Q: What is the target, and where does the binder sit?

A: It is an ATP-dependent RNA helicase from a Gammaproteobacteria bacterium, possibly just one domain of it. The site is a mostly helical surface mixing hydrophobic and charged side chains. All structures and binding outcomes here are predictions, with no measured affinity behind them.

Q: The target sequence is: MNRRTATVAQTATTTPDLIRNRVALLIRHYLSTRSPAIAASVVRHIEQLCDHPEFDGDSEERCMYLRLRRHWRWLSIAPTELRSHV

The starting design, a 92-residue minibinder, is: MEYFEYKAAMASYILKQIKKIIKKNGINSKKLKKLIKDYEKLIKALKKVIKSYDEPDEDDEDKLEYLAILMMVIYLDMAQVVREIKKALKKK

Predicted starting complex, target first:
């Protein structure tokens, strides 16, 4: 027996442009919070964008987001955990 | 950051090409004029942040991280404005 609550609406409303906007918003939130959880969310949204079936970016845009993902993975390490440091 | 210096220079070139297209096709759109003004402001902002990043007395690792992240934000805003300009040009 289904609860017939709105699980369908979630997939119909996410477009590449919405994800691009969320990445920018999350990066701004990181500046004020410095939260590794926010950085992890940036990584997830970049992956969602680059893997989106309707992704309309060219290879240059994809490459730019993948460079950002590398940086944001590093920032997602918890502040109390050891970062690679020389 | 040589990467963002390159991106700021490319953005200035792209803006010149967009203005050339608008003039060549006789387009007179209030929306396009606003988008172009916004793009110019963002290029200026990116150049300012790059200059601040290169200041000689910056040993503050947290400030350098903040400025690097701010460059990323500004660049993403620039990319969004270019996408909006392209959409507006397709409508005429």
């Amino acid at each position: 027996m289904n609860r017939r609550t709105a699980t369908v609406a979630q997939t119909a409303t996410t477009t590449p442009d919405l994800i691009r906007n969320r990445v920018a918003l999350l990066i701004r939130h990181y500046l004020s919070t410095r939260s590794p959880a926010i950085a992890a969310s940036v990584v997830r949204h970049i992956e969602q964008l680059c893997d989106h079936p309707e992704f309309d970016g060219d290879s240059e845009e994809r490459c730019m987001y993948l460079r950002l993902r590398r940086h944001w993975r590093w920032l997602s390490i918890a502040p109390t955990e050891l970062r690679s440091h020389v | 950051m040589e990467y963002f210096e390159y991106k700021a220079a490319m953005a200035s070139y792209i803006l010149k090409q967009i203005k050339k297209i608008i003039k060549k096709n006789g387009i007179n759109s209030k929306k396009l004029k606003k988008l172009i003004k916004d793009y110019e402001k963002l290029i200026k902002a990116l150049k300012k942040v790059i200059k601040s990043y290169d200041e000689p007395d910056e040993d503050d690792e947290d400030k350098l991280e903040y400025l690097a992240i701010l460059m990323m934000v500004i660049y993403l805003d620039m990319a969004q404005v270019v996408r909006e300009i392209k959409k507006a040009l397709k409508k005429k």

Each variant is compared with the parent, the best design so far. What does mutating binder Val73 to Tyr do?

A: Computed binding goes down sharply. Val73, in the binder's third helix, rests against target Ile27 and Arg28, whereas the Tyr variant has no reliable pose. The aromatic ring is probably too bulky for that space.

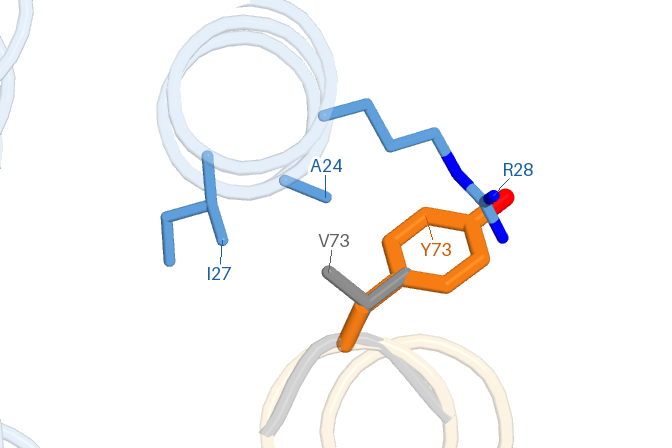
Val73 to Tyr, laid onto the parent's pose near target Ala24, Ile27 and Arg28, with the old side chain gray, the new one orange and target residues blue. In every panel, a dashed line is a polar contact in that particular model; the text goes by what most predictions agree on, which may be fewer bonds.

Q: What about Ile69 to Ala, in the same helix?

A: Computed binding goes down. Ile69 lies against target Tyr30, Leu31 and Trp72, and Ala no longer reaches Tyr30. A new salt bridge from binder Glu65 to target Arg83 apparently cannot make up for the lost hydrophobic packing.

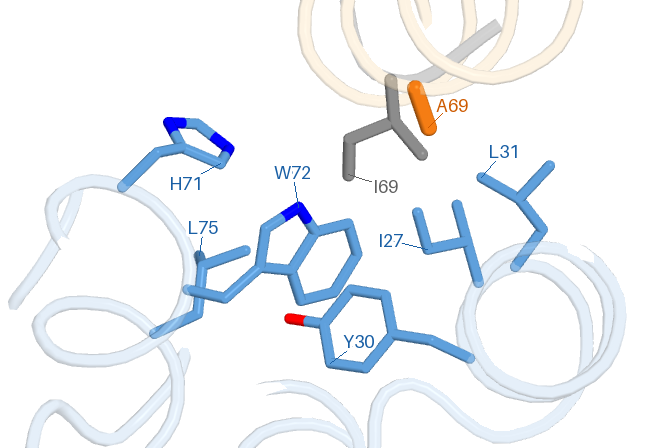
Ile69 to Ala, with target Tyr30, Leu31 and Trp72 among the residues drawn.

Q: And the binder's Arg83 to Gly?

A: This sends computed binding far down, with no dependable pose. In the third helix, binder Arg83 forms salt bridges with target Asp17 and Glu61, and leans on target Arg20 despite their like charges. Gly offers none of this and may also loosen the helix.

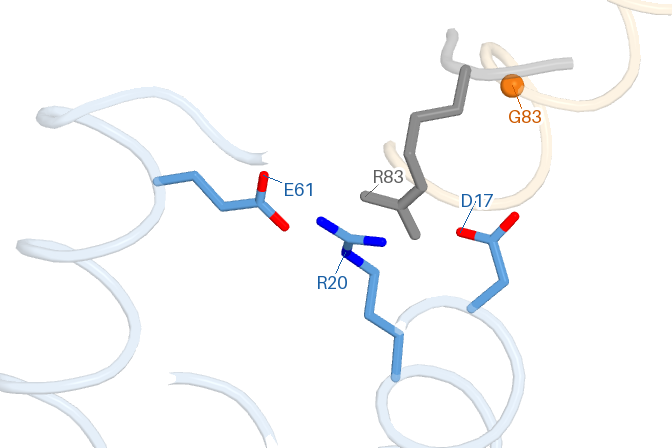
Binder Arg83 to Gly, near target Asp17, Arg20 and Glu61.

Q: How does Ile69 to Phe fare?

A: Computed binding goes down steeply. Ile's packing against target Tyr30, Leu31 and Trp72 gives way to an uncertain placement of the binder. Since Ala also loses, the spot seems to need a particular size and shape as well as hydrophobicity.

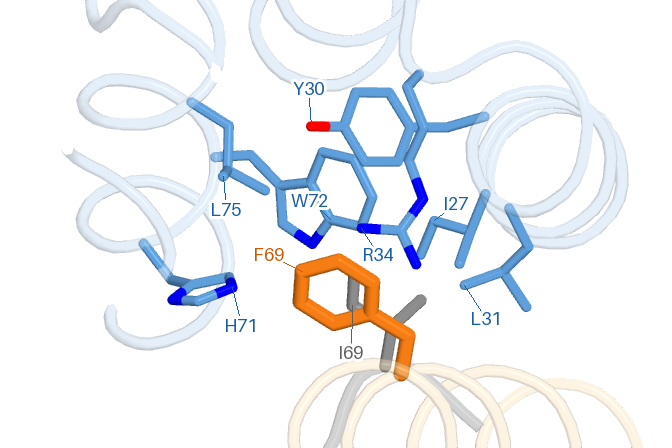
Ile69 to Phe, amid target residues including Tyr30, Leu31 and Trp72.

Q: What happens with binder Arg83 to Glu?

A: Down goes computed binding, by a wide margin, and no convincing pose emerges. The mutation puts a negative charge where Arg pairs with target Asp17 and Glu61, plausibly turning attraction into repulsion.

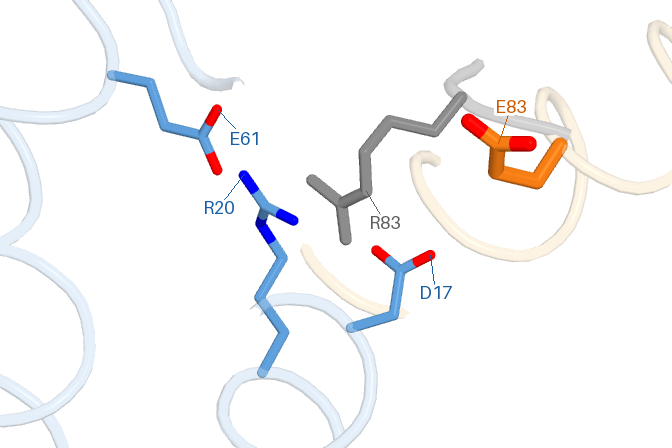
Binder Arg83 to Glu, beside target Asp17, Arg20 and Glu61.

Q: And Ala79 to Asn?

A: Computed binding goes up, and this variant becomes the parent. Ala79, in the third helix, has no lasting contact with the target, while Asn just grazes target Met64. So light a touch does not clearly explain the gain.

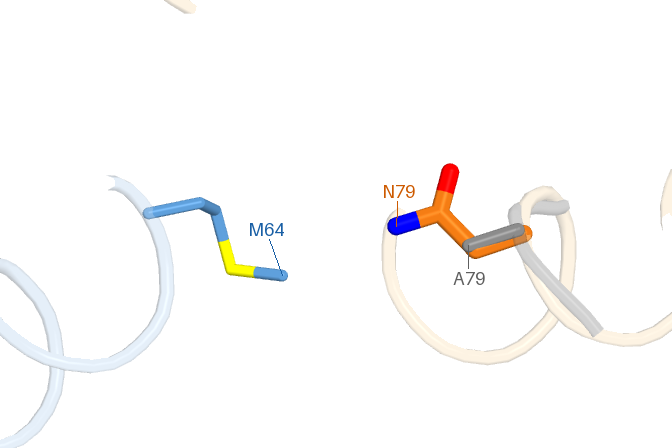
Ala79 to Asn, next to target Met64.

Q: What does binder Arg83 to Tyr give?

A: Computed binding goes a long way down, and the pose is unresolved. Tyr is large but cannot form Arg's salt bridges to target Asp17 and Glu61. Together with Gly and Glu, it suggests that positive charge matters here.

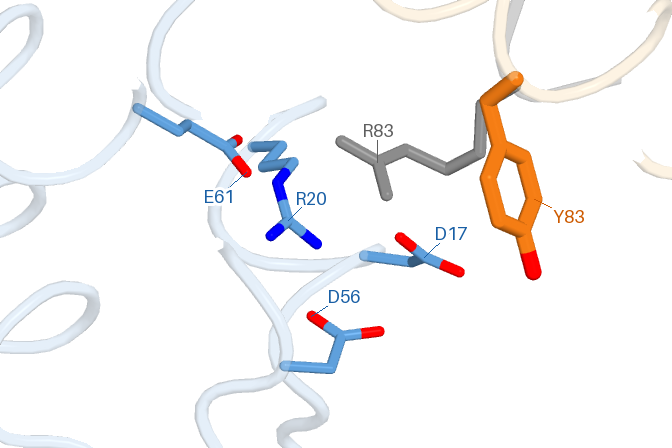
Binder Arg83 to Tyr, with target Asp17, Arg20, Asp56 and Glu61.

Q: How about Leu76 to Met?

A: The mutation takes computed binding down heavily. Leu76, in the third helix, nestles among target Ala24, Met64, Tyr65 and Leu68. Met keeps Ala24 and Tyr65 and reaches Val23, but loses Met64 and Leu68, while binder Arg83 loses its bridge to target Glu61. Branched Leu probably fills this hollow better than a slender, flexible chain.

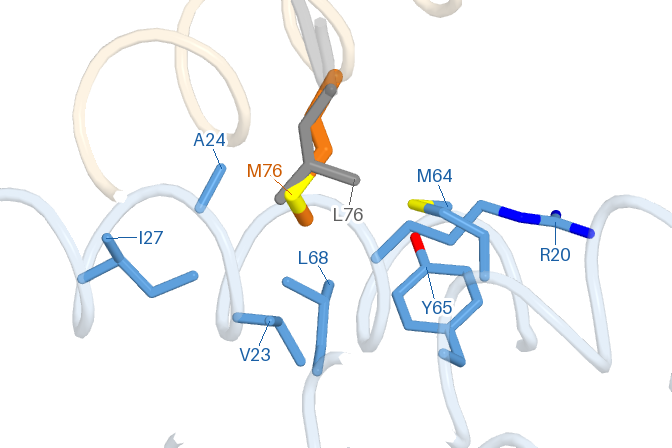
Leu76 to Met, among target residues including Val23, Ala24, Met64, Tyr65 and Leu68.

Q: What is the effect of Tyr75 to Gln?

A: Up goes computed binding, so Gln75 joins Asn79 in the parent. Old and new side chains alike lie against target Met64 from the third helix. The contacts leave the gain unexplained, though they show that this packing needs no aromatic ring.

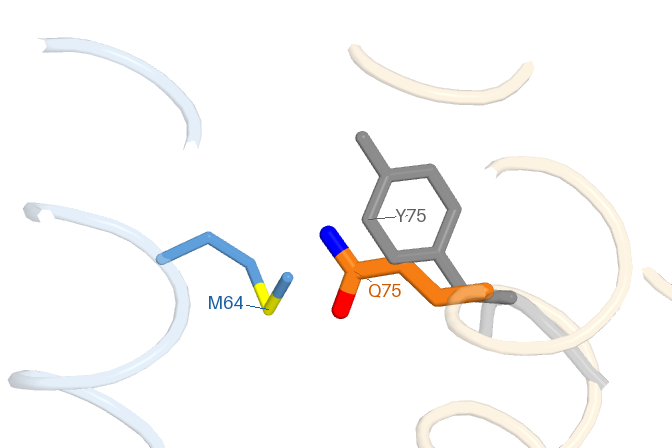
Tyr75 to Gln, beside target Met64.

Q: And Leu76 to Met on this parent?

A: Computed binding again goes down sharply. This time Met holds target Leu68 along with Val23, Ala24 and Tyr65, but still misses Met64. That shared loss hints that Leu's reach toward Met64 is important.

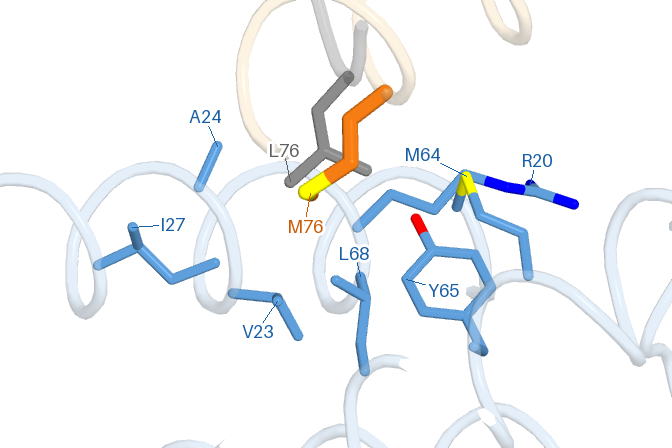
Leu76 to Met in the Gln75 parent, with target residues including Val23, Ala24, Met64, Tyr65 and Leu68.

Q: What about Met10 to Arg, in the binder's first helix?

A: Computed binding stays about level, and the parent keeps Met. Met10 makes no consistent target contact, whereas Arg lies against target Glu60 and forms a salt bridge with it. Binder Lys7 already pairs with Glu60, so another positive partner may add little.

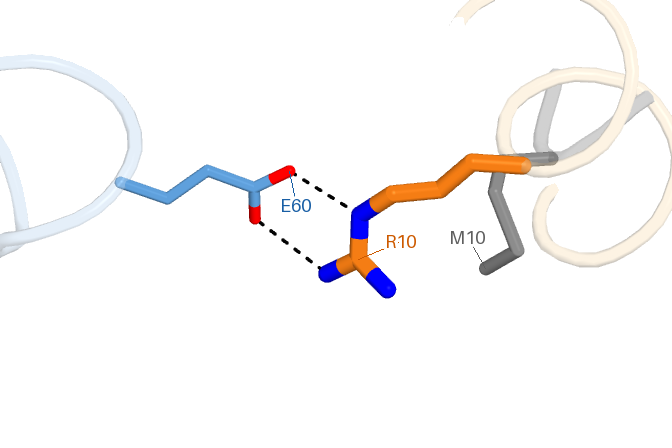
Met10 to Arg, near target Glu60.

Q: How does Met72 to Thr turn out?

A: Computed binding goes down. From the third helix, Met72 spans target Leu68, His71 and Trp72, but the shorter Thr reaches only Leu68. Binder Gln75 also loses target Met64, and binder Leu76 loses target Leu68, suggesting that Met helps seat its neighbours.

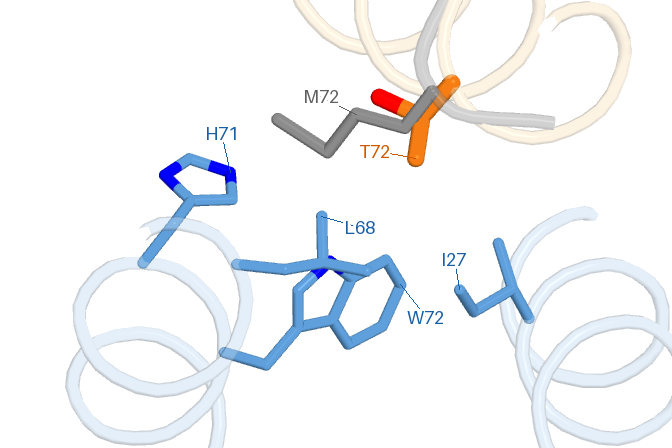
Met72 to Thr, facing target Ile27, Leu68, His71 and Trp72.

Q: And Asp77 to Gly?

A: Here computed binding goes far down, leaving no trustworthy pose. Asp77, in the third helix, forms a salt bridge with target Arg28. Gly removes the charge and favors helices poorly, and either effect could contribute.

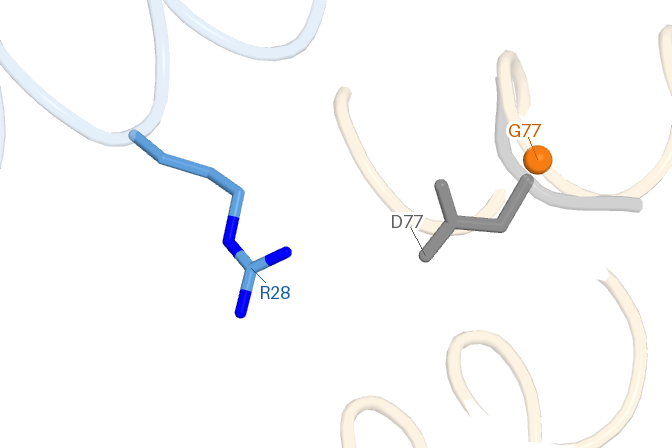
Asp77 to Gly, opposite target Arg28.

Q: What comes of Gln75 to Arg?

A: A large loss: computed binding goes down. Gln touches target Met64, but Arg finds no stable partner, and Tyr3 in the binder's first helix loses its packing against target Arg67. Tyr and Gln are both neutral, so the added positive charge may be the trouble.

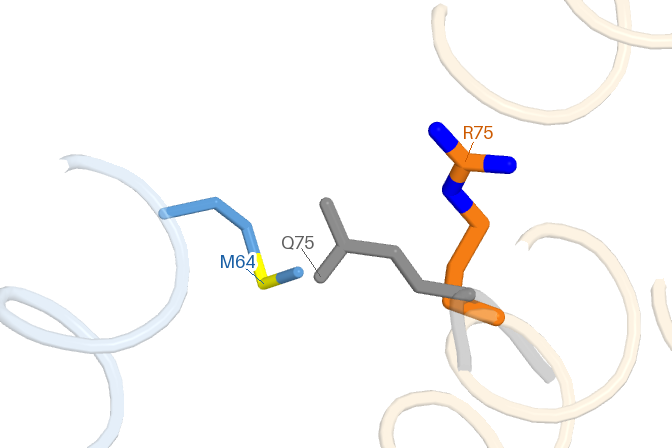
Gln75 to Arg, near target Met64.

Q: What about Val73 to Leu?

A: Computed binding goes up, and Leu73 is carried forward. It keeps Val's contacts with target Ile27 and Arg28 and extends to Ala24. Elsewhere, binder Glu65 gains a hydrogen bond to target Tyr30, and binder Asn79 now packs against and hydrogen-bonds to target Glu61. The space seems to welcome a slightly longer aliphatic chain, though not Tyr's ring.

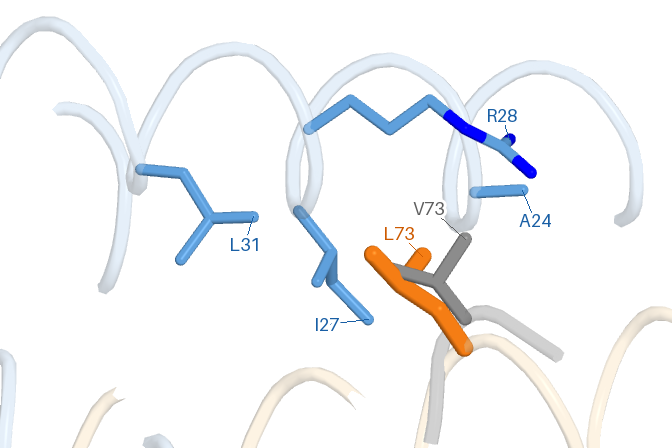
Val73 to Leu, with target Ala24, Ile27, Arg28 and Leu31.

Q: And Met10 to Arg with Leu73 in place?

A: Computed binding is essentially unchanged, so Met stays. Arg again adds packing and a salt bridge to target Glu60 where Met has no regular contact. An extra contact need not improve the prediction.

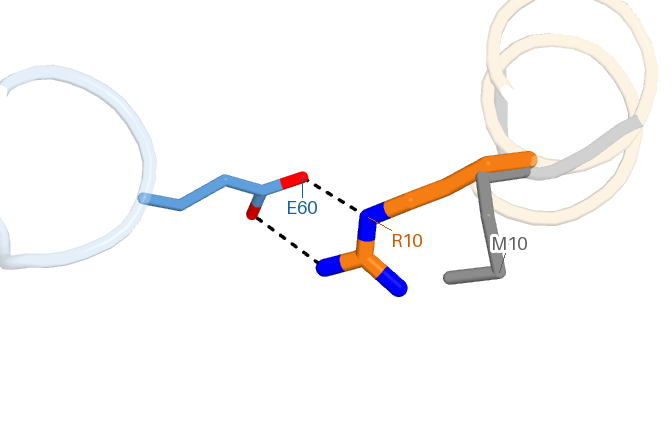
Met10 to Arg in the Leu73 parent, beside target Glu60.

Q: What does Leu76 to Lys do?

A: It drives computed binding steeply down, with no credible pose. Lys brings a charge to Leu's place among target Ala24, Met64, Tyr65 and Leu68, where burying it is probably costly.

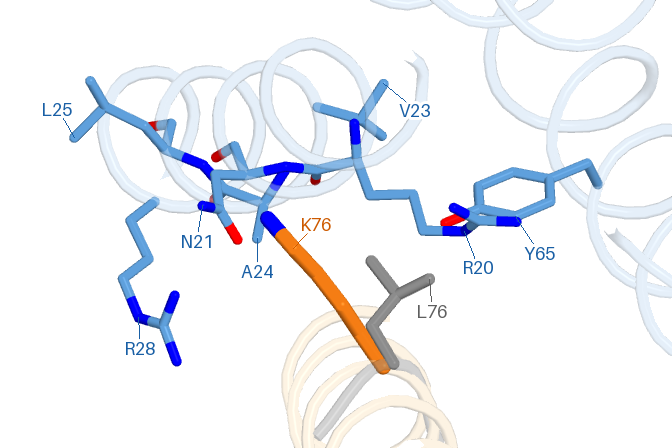
Leu76 to Lys, laid onto the parent's pose near target residues including Arg20, Val23, Ala24 and Tyr65.

Q: How about Tyr66 to Arg?

A: Computed binding holds roughly steady, and the parent retains Tyr. Either side chain lies against target Leu31 from the third helix, and the variant adds a salt bridge between binder Asp62 and target Arg34. Arg's hydrocarbon stem may stand in for the ring.

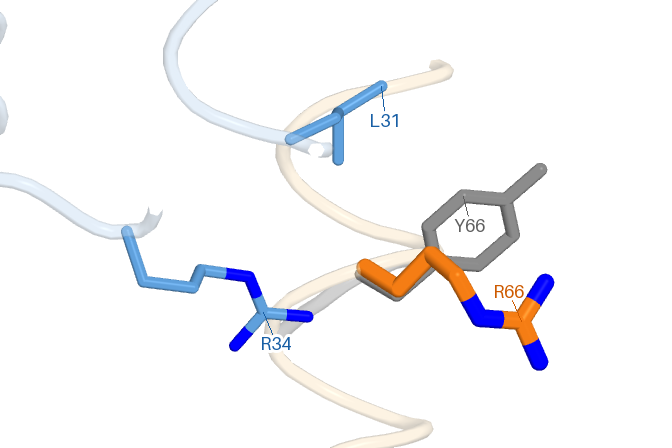
Tyr66 to Arg, near target Leu31 and Arg34.

Q: Which design is best overall?

A: The one combining Ala79 to Asn, Tyr75 to Gln and Val73 to Leu. Its computed binding is far above the start's, and its interface is confidently predicted. Its sequence is: MEYFEYKAAMASYILKQIKKIIKKNGINSKKLKKLIKDYEKLIKALKKVIKSYDEPDEDDEDKLEYLAILMMLIQLDMNQVVREIKKALKKK

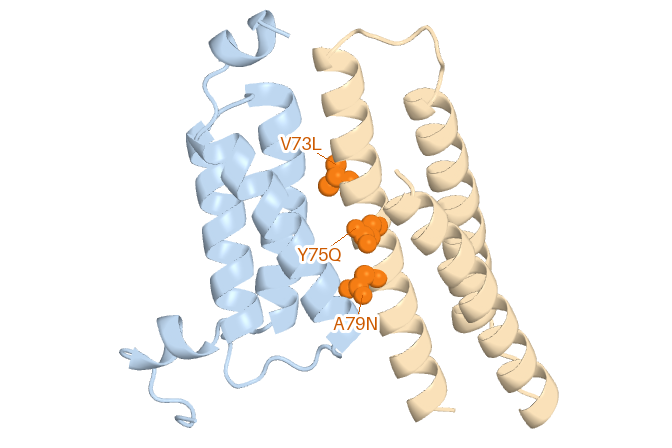
The final complex, with the target pale blue, the binder pale orange and side chains that differ from the start as orange spheres.

Q: What does this target want from a binder?

A: The predictions favor a helix with well-fitted hydrophobic side chains: Ile69 against target Tyr30, Leu31 and Trp72; Met72 across target Leu68, His71 and Trp72; Leu73 against target Ala24, Ile27 and Arg28; and Leu76 among target Ala24, Met64, Tyr65 and Leu68.

Around that core they favor complementary charges, with binder Asp77 facing target Arg28 and binder Arg83 facing target Asp17 and, in the final design, Asp56 instead of Glu61. Neutral, polar Gln75 and Asn79 suit the area around target Met64, while binder positions 10 and 66 tolerate Arg without benefit.

On the binder, they argue against aromatic rings at 69 or 73, short side chains at 69 or 72, Met or Lys at 76, Arg at 75, and giving up the charge at 77 or 83.